Client: What is the target, and where does the binder sit?

Consultant: It is a substrate-binding protein of an ABC transporter from Gammaproteobacteria, possibly a single domain. The site is a largely hydrophobic surface of helices, strands and loops.

Client: Here is the target: AEPLTATLSRIAPVQSIALYEPGSDLWQRLHEATLTVAGLVNKTAEARELLARLDSDLAQMKATLPANIPPLLVVQFIDERHVRVFGRDSLFEAVMQRLGLRNAWTVQTNAWGFSVASIEQFLAFPEARLVVVDPIPVGVNERLQEPGLWQ

And the starting binder, an 88-residue minibinder: SFEMAKVIKQYKETIAKMISTFDKIEALRAKNKKKGNKDKKIAKQINALTKELNKDIQRAKELVLKMLTLKVLEMRQIMSLFKRYVIN

In silico complex, binder last:
């Protein structure tokens, strides 16, 4: 992480790649980061193929999207009454933006892209379609296993 | 995911090894400097550790690429999820 950067700089040049900047285009940044790192290890052709498959999936889905899709409320259950609701800065938001889908949850979220909410708060979104995520980790660290709130 | 957690662990272990190897190199350089940079056995040890360090730096880069690859696959899974709820 960032405290480690000073230590590592003494060893070798360090290139910092920021994927999760607030308000930034995560899709574009992931594209750029993947190609950059692939170049460092001479795997550019493989990275281009991987990203082409991602782009192909996007194009195919956009071509098949019906009109007038309601806003989506993307949730992952913590327990019977509490959920993580994914919004700004989440991978789900990044995908929704590229597909032209609307996210019903517009409130500021934590650094991992979610808010903790109760199921009663779904009543504030009567026109939203509920999308339920199985316990699929968003992001890559163990903090998704800790349902405590980020403030 | 389980695969991502495993790769992150391997990355952290590789970084820790890099730091340890670098510390050993620095200690040997200081020792050789006190001898006027004349001890060829110390120079050979530094050379071997530097080679090991460079190998670990390359592995750290490869592990970063693997993490990015897994993230791209995760985005593809998210699109598949939305397809289930939006189309049909």
């Amino acid at each position: 992480a960032e405290p480690l950067t000073a230590t590592l700089s003494r060893i070798a040049p360090v290139q910092s790649i920021a994927l999760y900047e607030p308000g930034s285009d995560l899709w574009q940044r992931l594209h750029e980061a993947t190609l950059t790192v692939a170049g460092l290890v001479n795997k550019t052709a493989e990275a281009r193929e991987l990203l082409a498959r991602l782009d192909s999936d996007l194009a195919q889905m956009k071509a098949t999207l019906p009109a007038n899709i309601p806003p989506l409320l993307v949730v992952q259950f913590i327990d019977e009454r509490h959920v993580r609701v994914f919004g700004r800065d989440s991978l789900f938001e990044a995908v929704m933006q590229r597909l032209g889908l609307r996210n019903a949850w517009t409130v500021q979220t934590n650094a991992w892209g979610f808010s903790v909410a109760s199921i009663e708060q779904f009543l504030a979104f009567p026109e939203a379609r509920l999308v339920v995520v199985d316990p699929i980790p968003v992001g890559v660290n163990e903090r998704l296993q800790e349902p405590g709130l980020w403030q | 995911s389980f695969e991502m957690a495993k790769v992150i662990k391997q990355y952290k272990e590789t970084i820790a090894k890099m730091i340890s190897t670098f510390d050993k190199i620095e200690a040997l350089r200081a020792k050789n400097k006190k001898k006027g940079n004349k001890d060829k056995k110390i120079a050979k040890q530094i050379n071997a550790l530097t080679k090991e360090l460079n190998k670990d730096i390359q592995r750290a880069k490869e592990l970063v690429l693997k993490m990015l690859t897994l993230k791209v696959l995760e985005m593809r899974q998210i699109m598949s999820l939305f397809k289930r709820y939006v189309i049909n």

Consultant: Its second helix supplies most of the interface. All structures and binding outcomes here are computed, not measured.

Client: In the first trial, does binder edit Val72→Tyr/Val86→Tyr leave binding unchanged?

Consultant: No, predicted binding goes down. Val72 starts against target Leu30, Leu50 and Leu54, and Val86 against target Pro66, Ile69 and Leu72. The tyrosines may be too bulky, but the variant has no reliable pose to confirm that. The start remains the current lead.

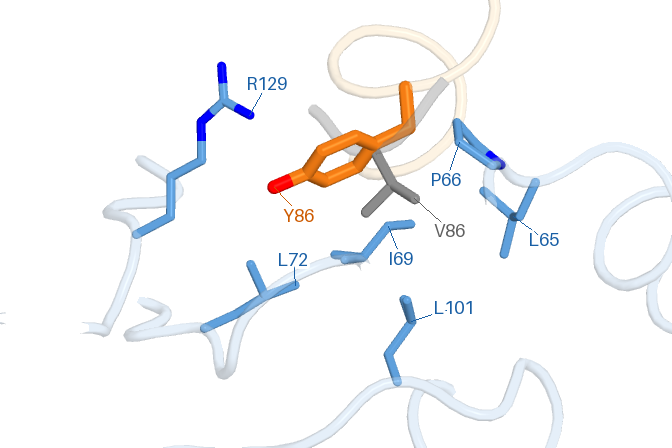
Val86→Tyr near target Pro66, Ile69 and Leu72, with the old side chain gray, the new one orange and target residues blue. In every panel, a dashed line is a polar contact in that particular model; the discussion ignores those that don't recur across predictions.

Client: Does Met75→Leu/Arg76→Trp make the association less stable?

Consultant: No, predicted stability is about the same, so neither is kept. Leu75 trades target Val95 for Leu54. Trp76 replaces a salt bridge to target Asp57 with a hydrogen bond and removes a positive charge beside target Arg53, changes that may offset each other.

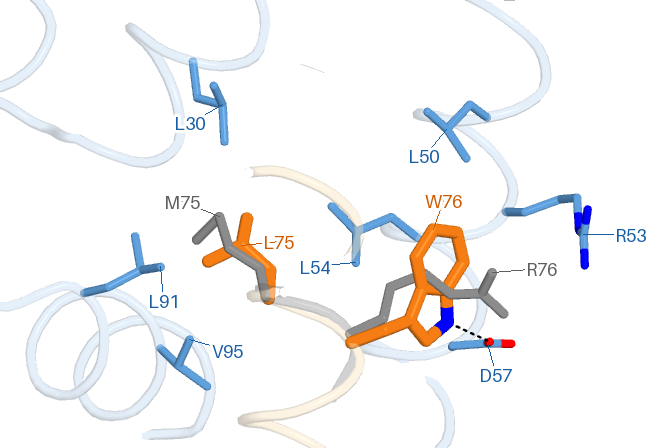
Met75→Leu/Arg76→Trp with target Arg53, Leu54, Asp57 and Val95.

Client: Verdict on Tyr85→Lys?

Consultant: Neutral in the prediction, and not adopted. Lysine still touches target Val131 but loses Leu130 and the hydrogen bonds to Arg129 and Val132. Binder Val86 picks up the backbone bond to Arg129, perhaps compensating.

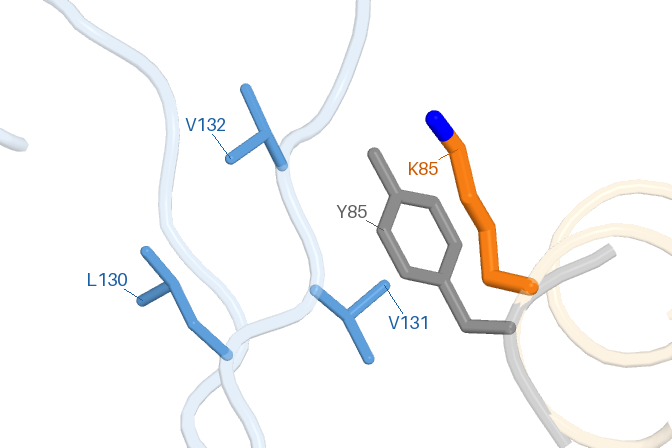
Tyr85→Lys beside target Leu130, Val131 and Val132.

Client: Met18→Ile/Leu73→Gln: keep or toss, binding-wise?

Consultant: Either. Predicted binding is unaffected, and the current lead stays. Ile18 settles against target Ile11, which methionine only grazes, while polar Gln73 gives up leucine's contact with target Leu50.

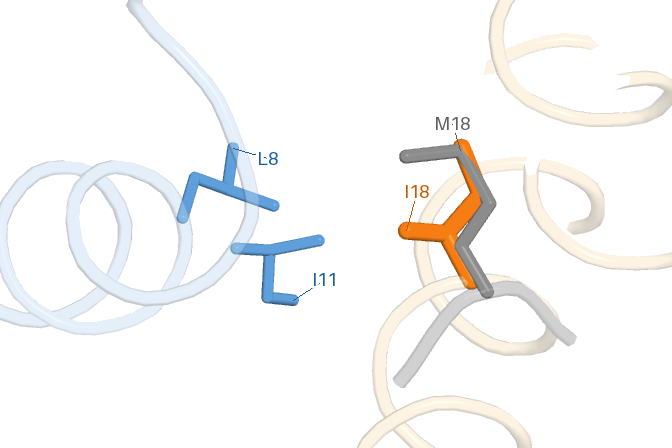
Met18→Ile near target Leu8 and Ile11.

Client: Does Phe22→Leu/Ile57→Trp weaken or strengthen the association?

Consultant: It strengthens it in the model and becomes the current lead. Leu22 keeps phenylalanine's contacts with target Arg10 and Ile11. Trp57 lies against target Leu8 and Ile11, where isoleucine hardly reaches, and binder Glu26 gains a salt bridge to target Arg10. The larger ring may help, though neither edit is tested alone.

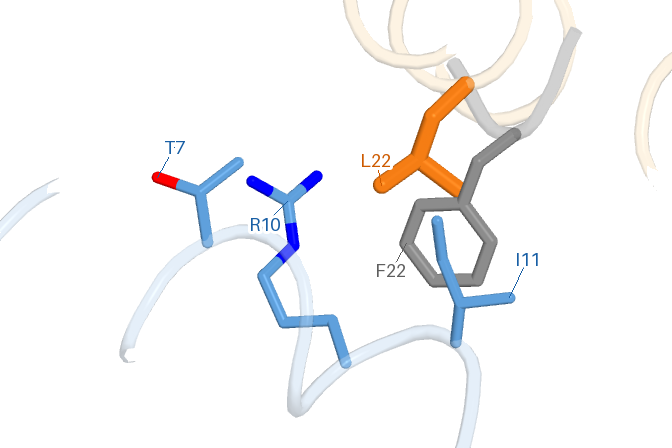
Phe22→Leu near target Thr7, Arg10 and Ile11.

Client: Is the effect of Glu62→Gln/Leu65→Gln on affinity positive, negative, or null?

Consultant: Negative, as predicted, so both are dropped. Position 62 loses a faint contact with target Val41. Leu65 rests on target Val37, Ala38 and Lys43, whereas Gln65 merely brushes Lys43, and the binder shifts. A polar amide probably suits this greasy patch poorly.

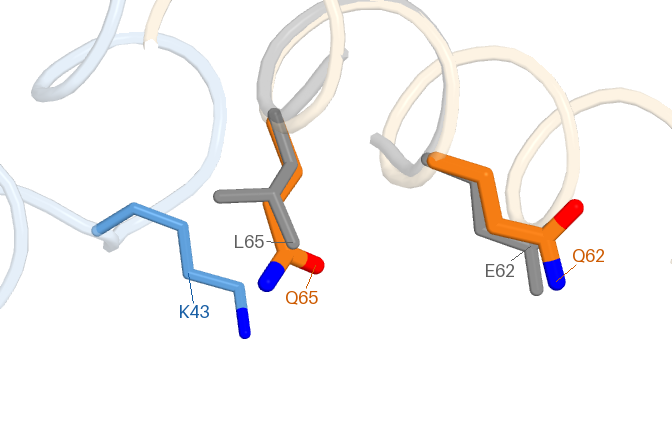
Glu62→Gln/Leu65→Gln with target Lys43, the earlier binder superimposed.

Client: Does Phe82→Val/Tyr85→Phe leave binding unchanged?

Consultant: No, computed binding falls, and the current lead stands. Phe82 fills a pocket lined by target Leu72, Val74, Phe92, Val95, Met96, Leu101 and Val131; valine touches only target Met61. Phe85 keeps the backbone bond to target Arg129 but not the hydrogen bond to Val132. Since position 85 tolerates lysine, the emptied pocket is the likelier cause.

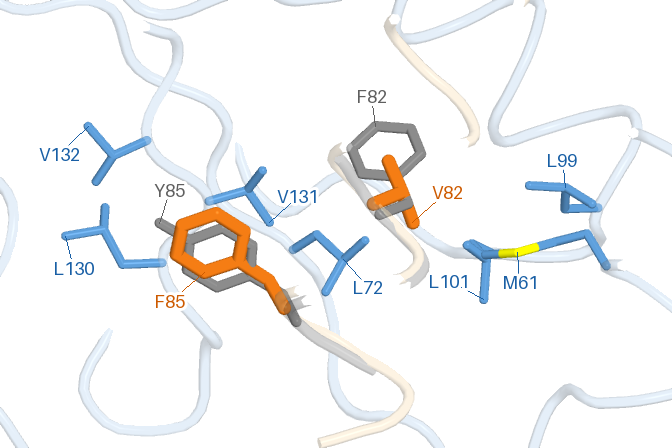
Phe82→Val/Tyr85→Phe with target Met61, Leu72, Val131 and Val132.

Client: Does Arg76→Trp/Val86→Tyr make the association less stable?

Consultant: Yes, far less stable in the prediction, so it is discarded. Trp76 again swaps the salt bridge to target Asp57 for a hydrogen bond, and Tyr86 keeps valine's partners, target Ile69 and Leu72. Elsewhere the helix loses contacts with target Leu50 and Leu54. Trp76 is tolerated in its earlier pairing and both Tyr86 variants fare worse, which casts suspicion on the tyrosine.

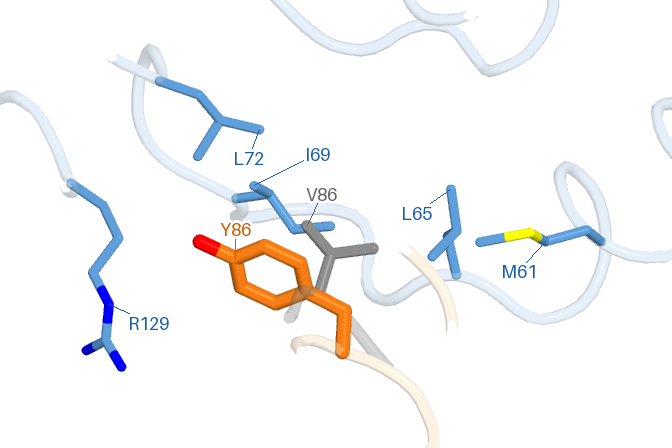
Val86→Tyr near target Ile69, Leu72 and Arg129.

Client: Verdict on Leu22→Lys/Met75→Ala?

Consultant: Beneficial, by prediction, and now the current lead. The contacts don't readily explain it. Lys22 loses leucine's packing and sits near the like charge of target Arg10, whose salt bridge to binder Glu26 disappears. Ala75 keeps target Trp27, Leu54 and Leu91 but loses Leu30 and Val95. Possibly the smaller residue lets the helix settle, as binder Met79 now reaches target Met61.

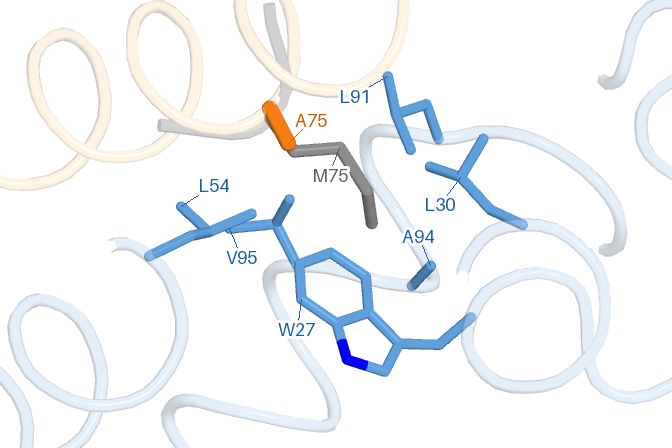
Met75→Ala among target Trp27, Leu30, Leu54, Leu91 and Val95.

Client: Met79→Leu: keep or toss?

Consultant: Keep; predicted binding improves, making this the current lead. Leucine retains target Asp57 and Leu58 and trades Met61 for Val95 and Leu99. This edit stands alone, so the credit is its own; the branched side chain probably fits this hydrophobic hollow better.

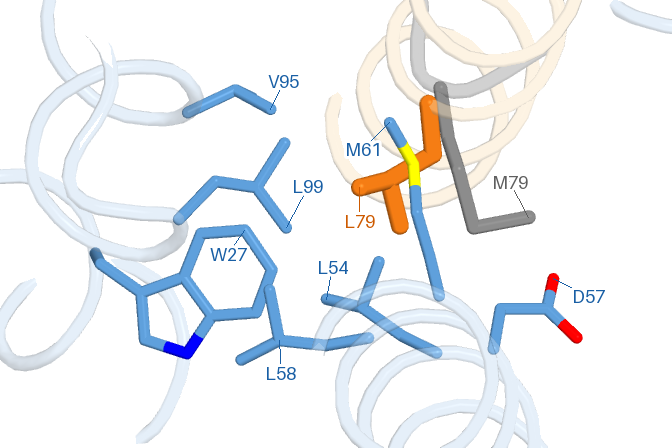
Met79→Leu among target Leu58, Met61, Val95 and Leu99.

Client: Does Gln58→Met/Leu79→Phe weaken or strengthen the association?

Consultant: It weakens it in the model and is set aside. Met58 firms up a marginal contact with target Val41. Phe79 adds target Trp27, Leu54 and Met61 but loses Leu99, while binder Leu68, Leu73 and Ala75 shed contacts. The ring may prop the helix away from the surface.

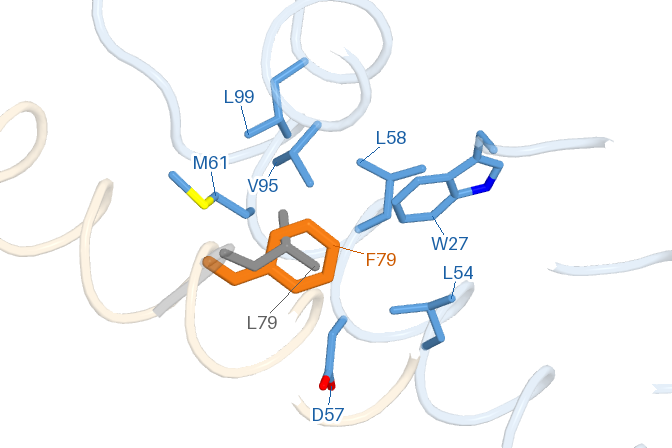
Leu79→Phe among target Trp27, Leu54, Met61 and Leu99.

Client: Is the effect of Glu74→Ile/Arg84→Val positive, negative, or null?

Consultant: Strongly negative for predicted affinity, so neither stays. Ile74 extends glutamate's contact with target Leu91 to Phe92 and Val95. Position 84 moves from skimming target Asp134 to skimming Leu130. The binder adopts a different pose, so those added contacts are no simple gain. The lost charges may have helped orient it.

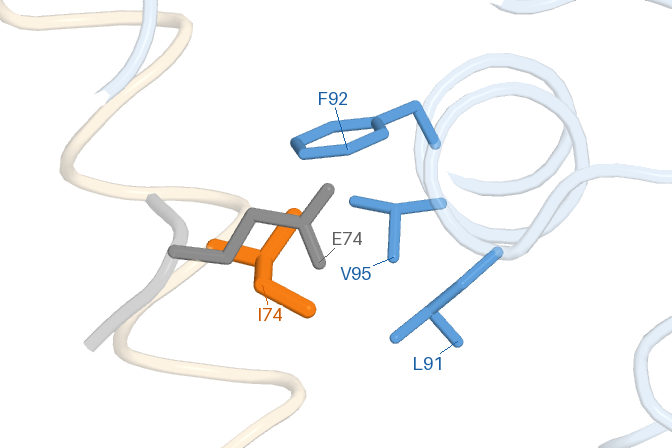
Glu74→Ile with target Leu91, Phe92 and Val95, the earlier binder superimposed.

Client: Does Lys61→Met/Leu65→Met leave binding unchanged?

Consultant: Yes, essentially unchanged in the prediction, and the current lead holds. Met61 keeps target Leu40 and swaps Ile11 for Val14. Met65 keeps target Ala38 and exchanges Lys43 for Val37 and Val41. One set of nonpolar contacts seems to replace another.

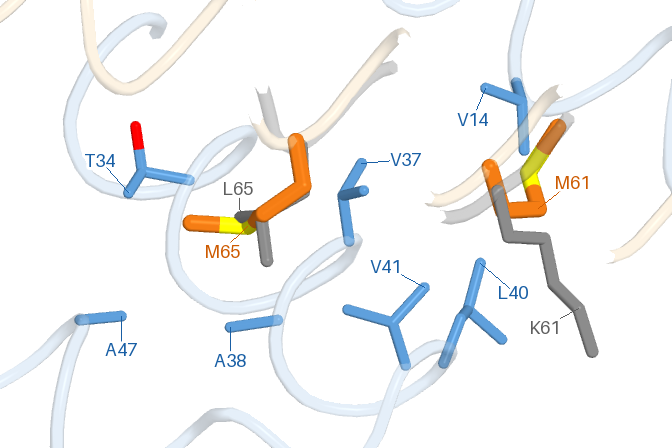
Lys61→Met/Leu65→Met with target Val14, Val37, Ala38, Leu40 and Val41.

Client: Does Leu65→Tyr/Leu73→Phe make the association less stable?

Consultant: No, modelled stability is about the same, and neither is adopted. Tyr65 adds target Val37, Val41 and Ala47 to leucine's contacts, suggesting room for a ring, while Phe73 loses target Leu50.

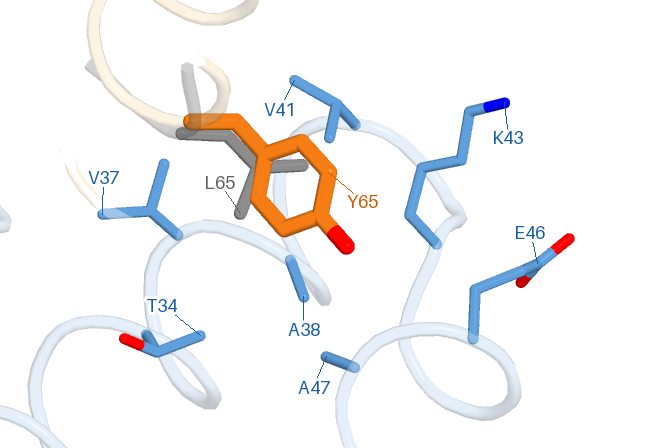
Leu65→Tyr beside target Val37, Ala38, Val41, Lys43 and Ala47.

Client: Verdict on Leu68→Phe/Arg84→Gly?

Consultant: Detrimental, as computed, so both go. Phe68 meets the same target Ala33, Thr34 and Val37 as leucine, while binder Lys71 loses target Leu30. Gly84 gives up a faint contact with target Asp134. Crowding by the ring or glycine loosening the helix could be responsible.

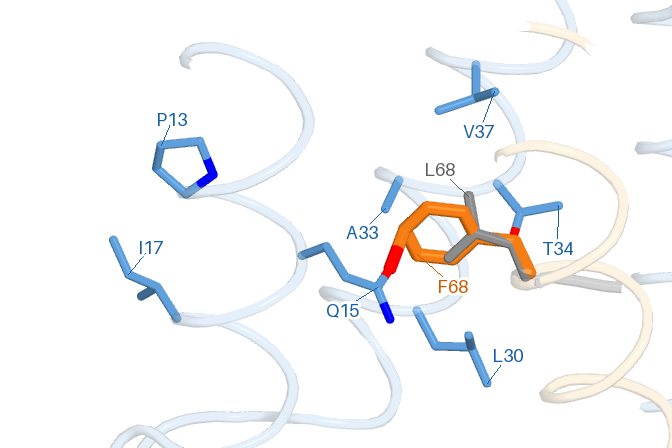
Leu68→Phe near target Leu30, Ala33, Thr34 and Val37.

Client: Leu65→Ile/Ile87→Leu: keep or toss?

Consultant: Toss; predicted binding worsens sharply. Ile65 keeps target Ala38 and trades Lys43 for Val37, Leu87 moves from target Thr64 to target Leu65, and binder Leu73 loses target Leu50. Isoleucine branches close to the backbone and may fit awkwardly, but these modest changes don't explain so large a drop.

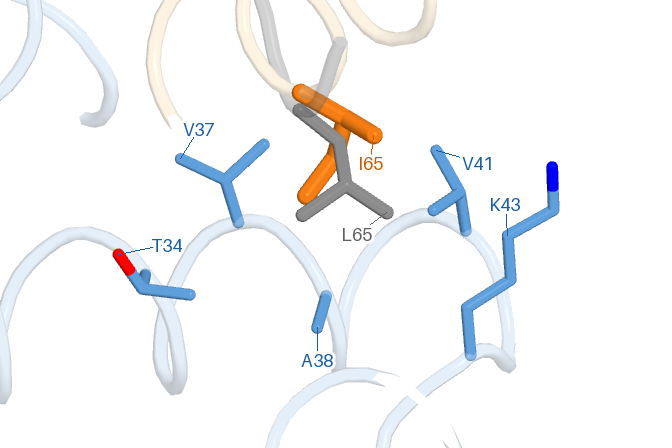
Leu65→Ile near target Val37, Ala38 and Lys43.

Client: Which design is best overall?

Consultant: The one carrying Phe22→Lys/Ile57→Trp/Met75→Ala/Met79→Leu. It is predicted to bind far better than the start, with a confidently modelled interface, although Lys22 and Trp57 make no steady target contact there.

Its sequence is: SFEMAKVIKQYKETIAKMISTKDKIEALRAKNKKKGNKDKKIAKQINALTKELNKDWQRAKELVLKMLTLKVLEARQILSLFKRYVIN

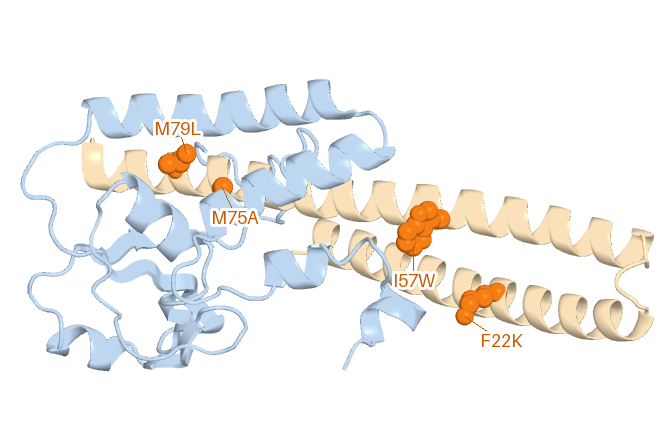
The whole final complex, target pale blue and binder pale orange, with side chains that differ from the start as orange spheres.

Client: So what does this target want from a binder?

Consultant: The predictions favor a long helix with a well-fitted hydrophobic face. On the binder, that means Phe82 in the pocket around target Phe92 and Met96, Ile78 beside it, and Leu79 against target Leu58, Val95 and Leu99, the only gain traced to a single edit. The best design also has small Ala75, compact valines at 72 and 86, Leu68 on target Val37, and Arg76 paired with target Asp57. Position 65 accepts leucine, methionine or tyrosine, and positions 73 and 85 appear forgiving.

The predictions disfavor variants that shrink Phe82, put rings at 68, 72, 79 or 86, place glutamine or isoleucine at 65, or replace Glu74, Arg84 or Ile87. Those warnings all come from paired edits, so individual blame is uncertain. Throughout, a side chain that touches more of the target does not reliably improve predicted binding.